Student: What are we starting from?

The target is a DUF4259 domain-containing protein from Nocardioides: MSVWGTGAFENDEAAAWCDELDDHADPGDFAVRTLRTGDTPGRVVAAASWLAAGVPGVAEPVDGPSTPPITPDAETADAAVEALGAVLTDEPWFGQWADPAERAAARAYVRSVIETWETTIG

The starting antibody Fv, numbered sequentially along each chain, is: VH: EVQLVESGGGLVQPGGSLRLSCAASGYTFSSGRINWVRQAPGKGLEWVGRINAKFELKQYSGKFKGRFTISADTSKNTAYLQMNSLRAEDTAVYYCARKYQIGNTVKTVWGQGTLVTVSS VL: DIQMTQSPSSLSASVGDRVTITCRSSQSKNEGLNIRFLEWYQQKPGKAPKLLIYKNDELQSGVPSRFSGSGSGTDFTLTISSLQPEDFATYYCFQKEPHGATFGQGTKVEIK

Computed backbone of the complex, before any changes:
């Protein structure tokens, strides 16, 4: 598995997820299921970031899927925060960034997505 | 039913320290954020900071220049505000507050507040 | 740090008047996943604040429909379409972001 940046879509897992989402008949449901099934870290971060871009006032992420974001339902925030929390504890995932500064930036990005979702709920 | 109860306020001399507590019931700190807000007598509301206790994610108003620290003990369902190097202008009622969403309904909870008086 | 400026700081109005309170934030970028939501609170003497409007323009459950929020970017407005005697209070805007939050200084509304 390869990473080339610290953003939501700068890794192989996220790139594959974007292709699957762009081919899915119900992209909103696909993205929410990614969060609820406890999927791999790259896929979880991609899904949470894409869904967040559907919240009014959130800017679209750079280099995401071709499918436009949709407005998420109210329960999505809880699912996103829970799934992203599990990513924060996945040390093998963050170990893929050899540079400690990049590793810290990757963690900070995941934390920023959590804070975005928490701002939508309180 | 979610309830928040602040405690630990009182009289303290300038330069002193005080720890406030925000005890929650009907809610587990494992989700959502607790905010600390203060209001000096006859003055407006002022946001102090907040914490997501589950992930230890903290934000502070820069006005306090690192004098205040927010923490939580999830086993006690309690958030804390540690205030150091207190000054007369820190005299205020201190509230903890939480918002949360259930379905499409937003709920808000504020504690009753606890008074901190900084005076010689 | 976000700066929030409310206008006016106080006003007097008659029952039935349309009242408008404005709130302006200092420049803050909405880039990537950085969002800003504005809320409006009502506070009566000796009471904790009460949420009126959240997510810029969403009316809180149980709040009368004479209250409305509008605006975007840096400029926001709370409107009371027909002021009632129970609307005597101080009103605060509150902007929250992933990195912090700030209250406006408040607007005291007095009924003539």
């Amino acid at each position: 598995m390869s990473v080339w940046g610290t953003g939501a879509f700068e890794n192989d897992e996220a790139a594959a997820w974007c292709d699957e989402l762009d081919d899915h008949a119900d992209p909103g449901d696909f993205a929410v299921r990614t969060l609820r099934t406890g999927d791999t870290p790259g896929r979880v971060v991609a899904a949470a970031s894409w869904l967040a871009a559907g919240v009014p006032g959130v800017a679209e992420p750079v280099d995401g899927p071709s499918t436009p974001p949709i407005t998420p339902d109210a329960e999505t925030a809880d699912a996103a925060v829970e799934a992203l929390g599990a990513v924060l504890t996945d040390e093998p995932w963050f170990g893929q960034w050899a540079d400690p500064a990049e590793r810290a930036a990757a963690r900070a990005y995941v934390r920023s997505v959590i804070e975005t979702w928490e701002t939508t709920i309180g | 039913e979610v309830q928040l109860v602040e405690s630990g306020g009182g009289l303290v001399q300038p330069g002193g320290s005080l720890r406030l507590s925000c005890a929650a019931s009907g809610y587990t700190f494992s989700s959502g954020r607790i905010n600390w807000v203060r209001q000096a007598p006859g003055k407006g509301l002022e946001w102090v900071g907040r914490i997501n206790a589950k992930f230890e994610l903290k934000q502070y108003s820069g006005k306090f220049k690192g004098r205040f620290t927010i923490s939580a003990d999830t086993s006690k369902n309690t958030a804390y505000l540690q205030m150091n190097s207190l000054r007369a202008e820190d005299t205020a009622v201190y509230y903890c507050a939480r918002k949360y969403q259930i379905g499409n309904t937003v709920k808000t909870v504020w504690g009753q507040g606890t008074l901190v008086t900084v005076s010689s | 740090d976000i700066q929030m400026t409310q206008s006016p700081s106080s006003l007097s109005a008659s029952v039935g008047d349309r009242v408008t309170i404005t709130c302006r934030s200092s420049q803050s970028k909405n880039e990537g996943l950085n969002i800003r939501f504005l809320e409006w609170y009502q506070q009566k003497p000796g009471k904790a604040p009460k949420l009126l409007i959240y997510k810029n323009d969403e009316l809180q459950s149980g709040v009368p429909s004479r209250f409305s929020g509008s605006g975007s970017g840096t400029d926001f407005t709370l409107t009371i379409s027909s002021l009632q005697p129970e609307d005597f209070a101080t009103y605060y805007c509150f902007q929250k972001e992933p990195h912090g939050a700030t209250f406006g200084q408040g607007t005291k509304v007095e009924i003539k």

Tutor: The heavy chain meets the target's helices, with heavy-chain Arg33 forming a salt bridge to target Glu115. The light-chain CDR-L1 loop lies between those helices and the loop around target Ala59. All structures and effects here are computed predictions, not measurements. Below, binder residues are introduced by chain, and the residues they contact are the target's.

Student: The first design combines heavy-chain Arg50→Lys and Phe55→Ser with light-chain Leu33→Phe. Arg50 grazes Glu115, Phe55 rests on Val81 and Gly85, and Leu33 nestles among Ser49, Ala52, Val58, Val113 and Thr116.

Tutor: It is predicted to bind worse, and no reliable pose emerges. Serine may give up hydrophobic contact, or phenylalanine may crowd leucine's niche.

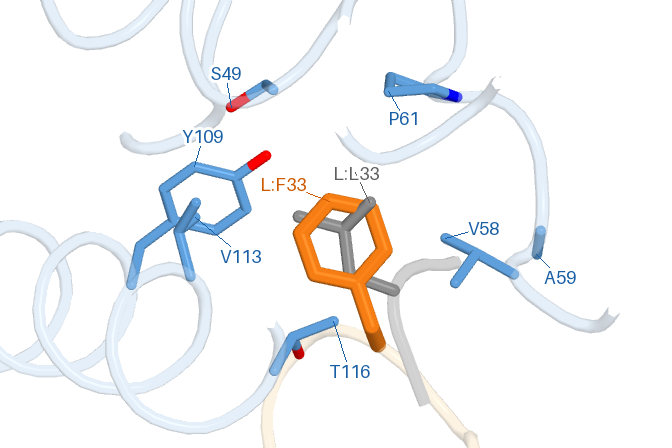
Light-chain Leu33→Phe near Ser49, Val58 and Thr116, with the old side chain gray, the new one orange and target residues blue. Throughout, dashed lines are the polar contacts of just the one model drawn; the text counts only contacts that most of the models share.

Student: What about heavy-chain Gly32→Leu and Leu57→Tyr with light-chain Glu31→Ser? Gly32 skims Glu118, Leu57 lies against Arg111, Ile114 and Glu115, and Glu31 brushes Ala59.

Tutor: Predicted affinity decreases sharply. The placement is uncertain, but the larger heavy-chain residues may not fit against the helix.

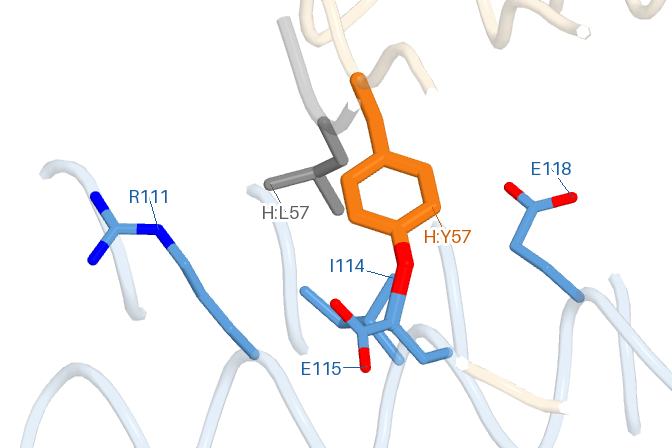
Heavy-chain Leu57→Tyr beside Arg111, Ile114 and Glu115.

Student: And heavy-chain Gln101→Tyr with light-chain Ile35→Val and Phe37→Trp? Gln101 lightly touches Ala74, Thr120 and Ile121; Ile35 contacts Val58, Thr116 and Thr119; Phe37 covers Thr119 and Thr120.

Tutor: The predicted effect is strongly negative, with no dependable pose. Shrinking one side chain while enlarging its neighbor could spoil the fit around Thr119.

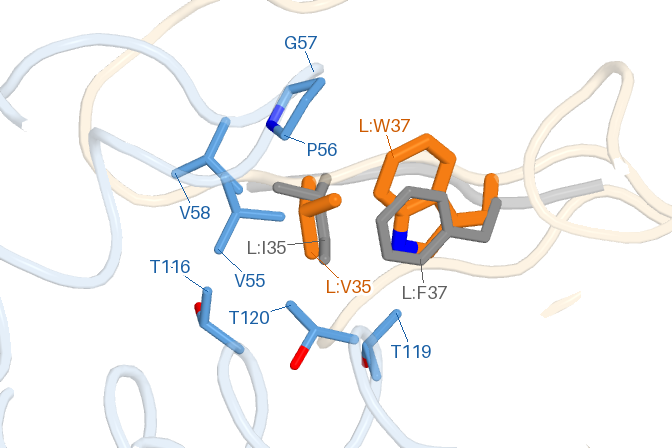
Light-chain Ile35→Val and Phe37→Trp near Val58, Thr119 and Thr120.

Student: Light-chain Lys96 sits against Thr119. What does Lys96→Tyr do alone?

Tutor: It is predicted to be helpful, making this the current lead. Tyrosine keeps Thr119 and also reaches Gly122. A more hydrophobic side chain probably suits this spot better than lysine.

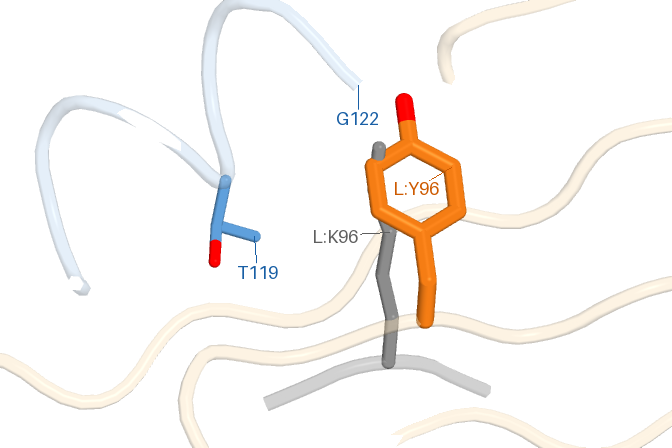
Light-chain Lys96→Tyr beside Thr119 and Gly122.

Student: Next come heavy-chain Arg33→Asn and Phe55→His with light-chain Asn30→Ile. Here Arg33 hydrogen-bonds to the Glu118 backbone, Phe55 covers Val81 and Gly85, and Asn30 bonds to the Gly57 backbone.

Tutor: This design is predicted to bind much worse and has no trustworthy pose. Lost hydrogen bonds or a more polar ring could be responsible.

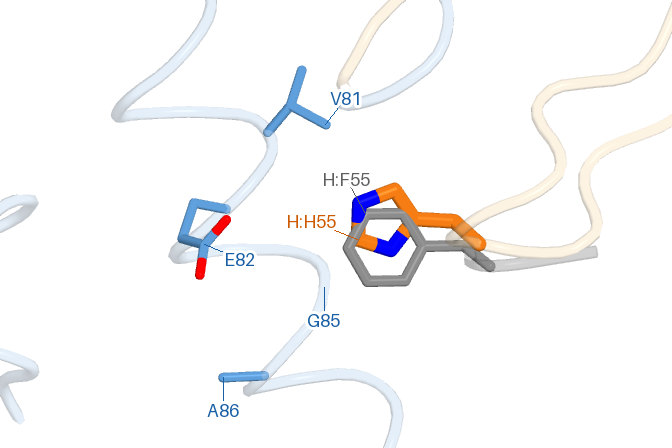
Heavy-chain Phe55→His near Val81, Glu82 and Gly85.

Student: How about light-chain Gly32→Pro, Phe37→Tyr and Pro98→Thr? Gly32 makes a backbone hydrogen bond with Ala59, Phe37 touches Thr119, and Pro98 lies on Glu115, Thr116 and Thr119.

Tutor: Predicted affinity increases, and the current lead takes all three. Pro32 meets Val62, light-chain Leu33 picks up a backbone bond to Ala59, and Tyr37 makes only glancing contacts. Thr98 hydrogen-bonds to Thr116, which may help, though no mutation can be credited separately.

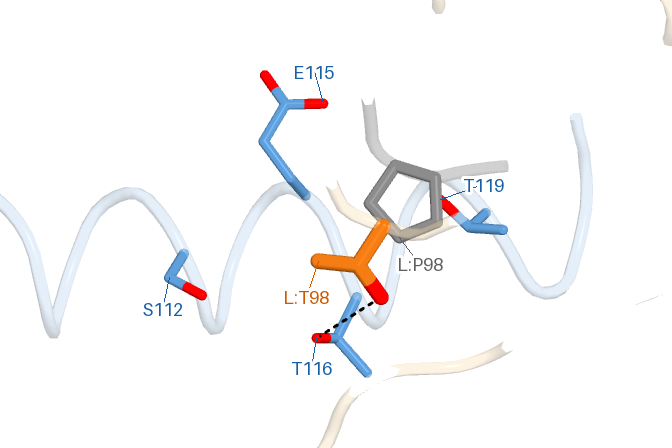
Light-chain Pro98→Thr near Ser112, Glu115 and Thr116.

Student: Then heavy-chain Phe55→Ile with light-chain Glu31→Met and Pro32→Lys? Phe55 now touches Ile114 as well, Glu31 grazes Ala59, and Pro32 leans on Val62.

Tutor: They are predicted to be very harmful, leaving the pose unresolved. Isoleucine may not replace a flat ring, and losing proline could loosen the loop.

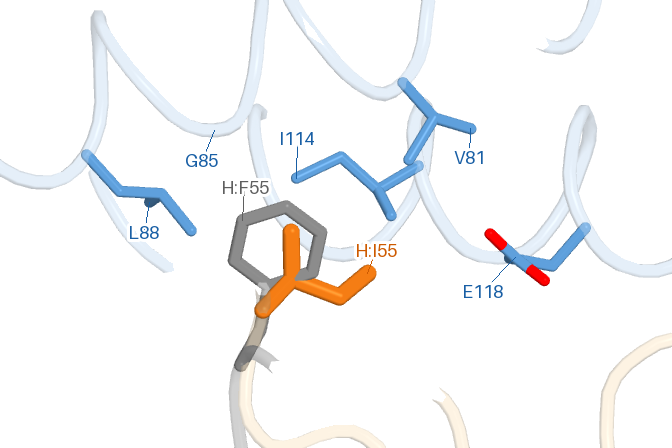
Heavy-chain Phe55→Ile near Val81, Gly85 and Ile114.

Student: What of heavy-chain Arg33→Lys with light-chain Glu31→Pro and Glu97→Asn? Arg33 pairs with Glu115 and hydrogen-bonds to Thr119, while Glu31 and Glu97 only brush Ala59 and Thr119, respectively.

Tutor: Predicted affinity falls steeply, with no convincing pose. Lysine keeps the charge but may not span both partners as arginine's broad tip does; the new proline could also distort its loop.

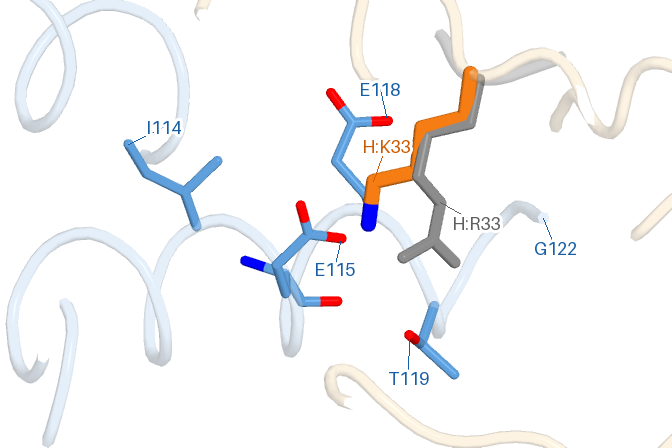
Heavy-chain Arg33→Lys, overlaid on the current lead's pose, near Glu115, Glu118 and Thr119.

Student: And light-chain Leu33→Val alone? The leucine contacts Ser49, Ala52, Ala53, Val58 and Pro61, and its backbone bonds to Ala59 and Thr116.

Tutor: That single mutation is predicted to be very harmful, and the model no longer settles on a pose. Valine, shorter and branched near the backbone, probably cannot fill a niche that fits leucine closely.

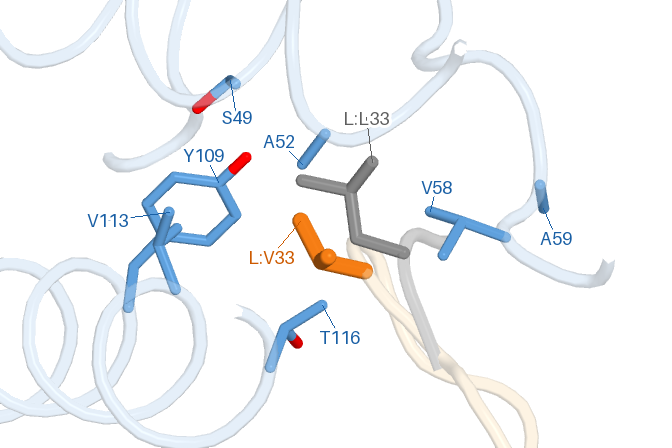
Light-chain Leu33→Val among Ser49, Ala52, Val58 and Thr116.

Student: Consider heavy-chain Arg33→Tyr, Leu57→Asn and Gln59→Asn. Arg33 holds Glu115 and Thr119, Leu57 spans Arg111, Ile114 and Glu115, and Gln59 touches Glu115.

Tutor: The design is predicted to bind far worse. Tyr33 makes only faint contacts, Asn57 keeps just Glu115, and Asn59 has no stable partner. New hydrogen bonds elsewhere apparently cannot offset the lost salt bridge and packing.

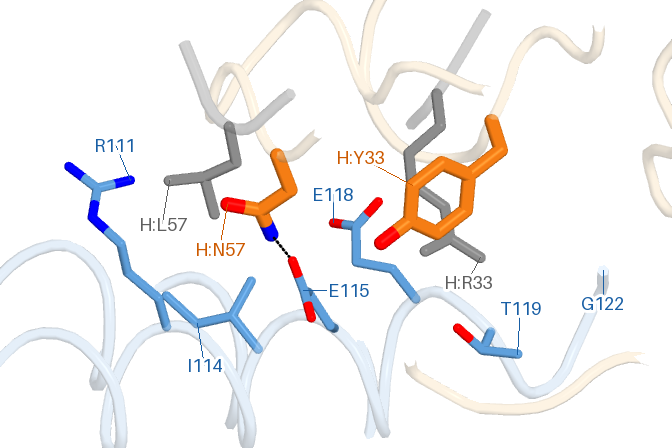
Heavy-chain Arg33→Tyr and Leu57→Asn near Arg111, Ile114, Glu115 and Thr119.

Student: What about heavy-chain Lys99→Arg and Gln101→Arg with light-chain Asn34→Ser? Lys99 rests on Gly122, Gln101 skims Ile121, and Asn34 bonds backbone to backbone with Ala59.

Tutor: The predicted effect is positive, so this becomes the current lead. Arg99 adds a hydrogen bond to the Gly122 backbone, Arg101 grazes Ala74 and Ile121, and Ser34 keeps the Ala59 bond. Arginine may suit the exposed backbone oxygens at the target's C-terminus, though the mutations are not separated.

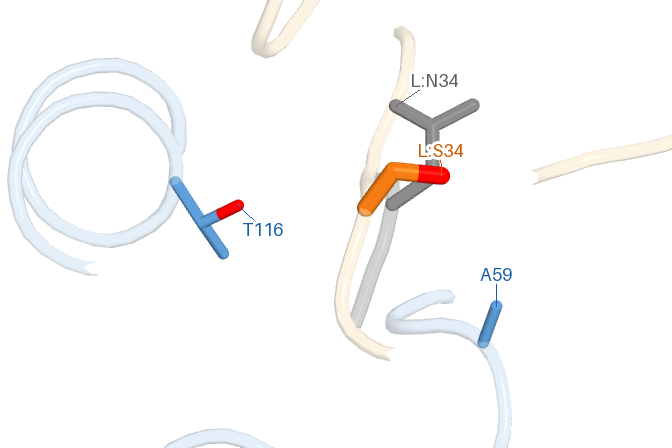
Light-chain Asn34→Ser near Ala59 and Thr116.

Student: And light-chain Ser34→Thr, Tyr96→His and Thr98→Val? Ser34 bonds to Ala59, Tyr96 covers Thr119 and Gly122, and Thr98 touches Ser112 and Glu115 while hydrogen-bonding to Thr116.

Tutor: Predicted affinity decreases greatly. Thr34 retains its bond, but His96 hardly reaches the target, and Val98, lacking a hydroxyl, loses the Thr116 bond. Light-chain Pro32 and Ile35 also shed contacts, so the damage may be shared.

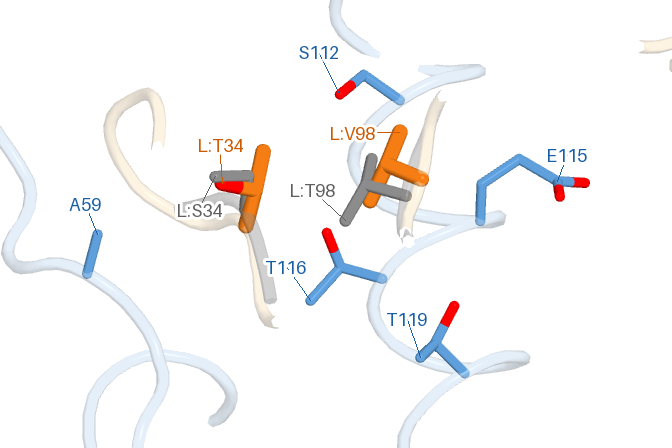
Light-chain Thr98→Val and Ser34→Thr near Ala59, Glu115 and Thr116.

Student: How do heavy-chain Arg99→Lys and Arg101→Leu fare with light-chain Ile35→Thr? Arg99 bonds to Gly122, Arg101 brushes Ala74 and Ile121, and Ile35 spans Gly57, Val58, Thr116, Thr119 and Thr120.

Tutor: The predicted effect is strongly negative. Leu101 settles against Ile121 and Thr35 bonds to the Gly57 backbone, but Lys99 loses the Gly122 hydrogen bond, and Thr35 gives up Thr116 and Thr120. Those losses probably outweigh the gains.

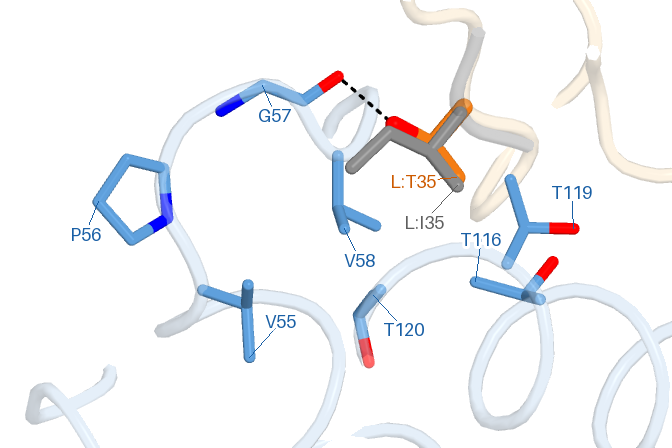
Light-chain Ile35→Thr near Gly57, Val58 and Thr119.

Student: What about heavy-chain Ser31→Met and Gly32→Ala with light-chain Tyr37→Asn? The first two just reach Glu118, and Tyr37 lies on Thr119.

Tutor: This design is predicted to bind much worse, without a credible pose. Removing the ring may uncover Thr119, or added bulk may crowd Glu118.

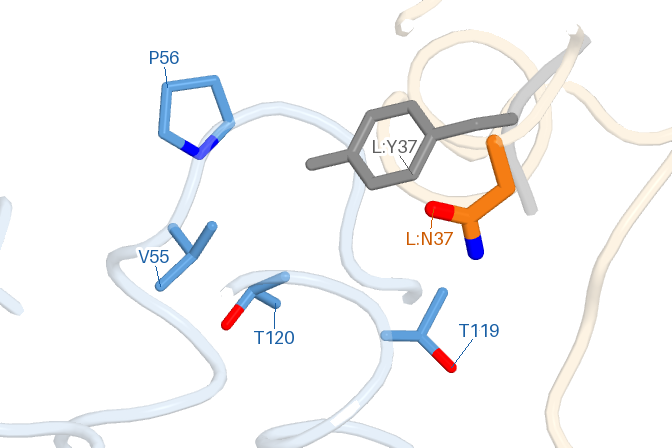
Light-chain Tyr37→Asn, overlaid on the current lead's pose, near Pro56, Thr119 and Thr120.

Student: And heavy-chain Thr28→Ser and Leu57→Ile with light-chain Tyr96→Ile? Thr28 has no stable contact, Leu57 touches Arg111 and Ile114, and Tyr96 covers Thr119 and Gly122.

Tutor: Predicted affinity increases, and all three join the current lead. Ile57 adds contact with Glu115, Ser28 still has no partner, and Ile96 only grazes Thr119. Better packing by Ile57 may contribute, but the contacts do not fully explain the gain.

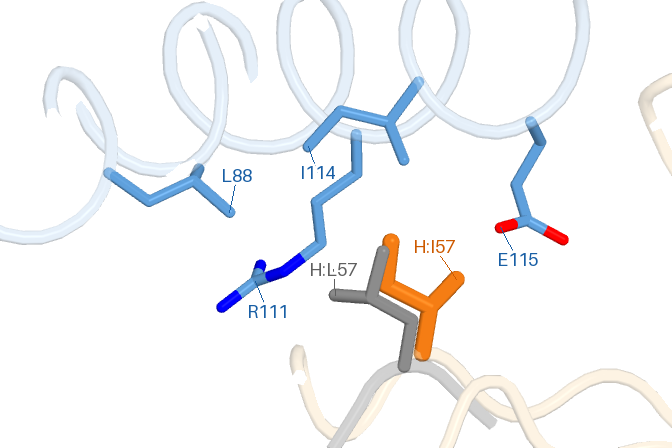
Heavy-chain Leu57→Ile near Arg111, Ile114 and Glu115.

Student: Which design is best overall?

Tutor: That one, which is predicted to bind far better than the start, with a confidently modelled interface: VH: EVQLVESGGGLVQPGGSLRLSCAASGYSFSSGRINWVRQAPGKGLEWVGRINAKFEIKQYSGKFKGRFTISADTSKNTAYLQMNSLRAEDTAVYYCARRYRIGNTVKTVWGQGTLVTVSS VL: DIQMTQSPSSLSASVGDRVTITCRSSQSKNEPLSIRYLEWYQQKPGKAPKLLIYKNDELQSGVPSRFSGSGSGTDFTLTISSLQPEDFATYYCFQIETHGATFGQGTKVEIK

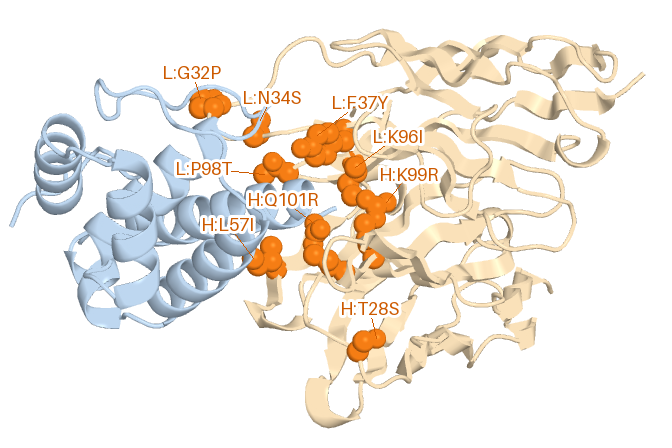
The final complex, with the target pale blue, the binder pale orange and side chains that differ from the start as orange spheres.

Student: So what does this target want from a binder?

Tutor: In the heavy chain, the predictions favor Arg33 and Arg50 pairing with Glu115, and Asn52 hydrogen-bonding to Glu115 and Glu118. They favor Phe55 over Val81, Gly85 and Leu88, an aliphatic residue at 57 against Ile114, and arginines at 99 and 101 bonding to the target's C-terminal backbone.

In the light chain, they favor Pro32 against Pro61 and Val62, Leu33 in its niche, and backbone bonds from 33 and 34 to Ala59. Around Thr116 and Thr119, they favor Ile35, Phe or Tyr at 37, a hydrophobic residue at 96 and the hydroxyl of Thr98.

The clearest thing to avoid is shortening light-chain Leu33 to valine. Replacing heavy-chain Arg33 or Phe55, enlarging heavy-chain Gly32 or shrinking light-chain Ile35 also looks unfavorable, though that evidence comes only from combined mutations.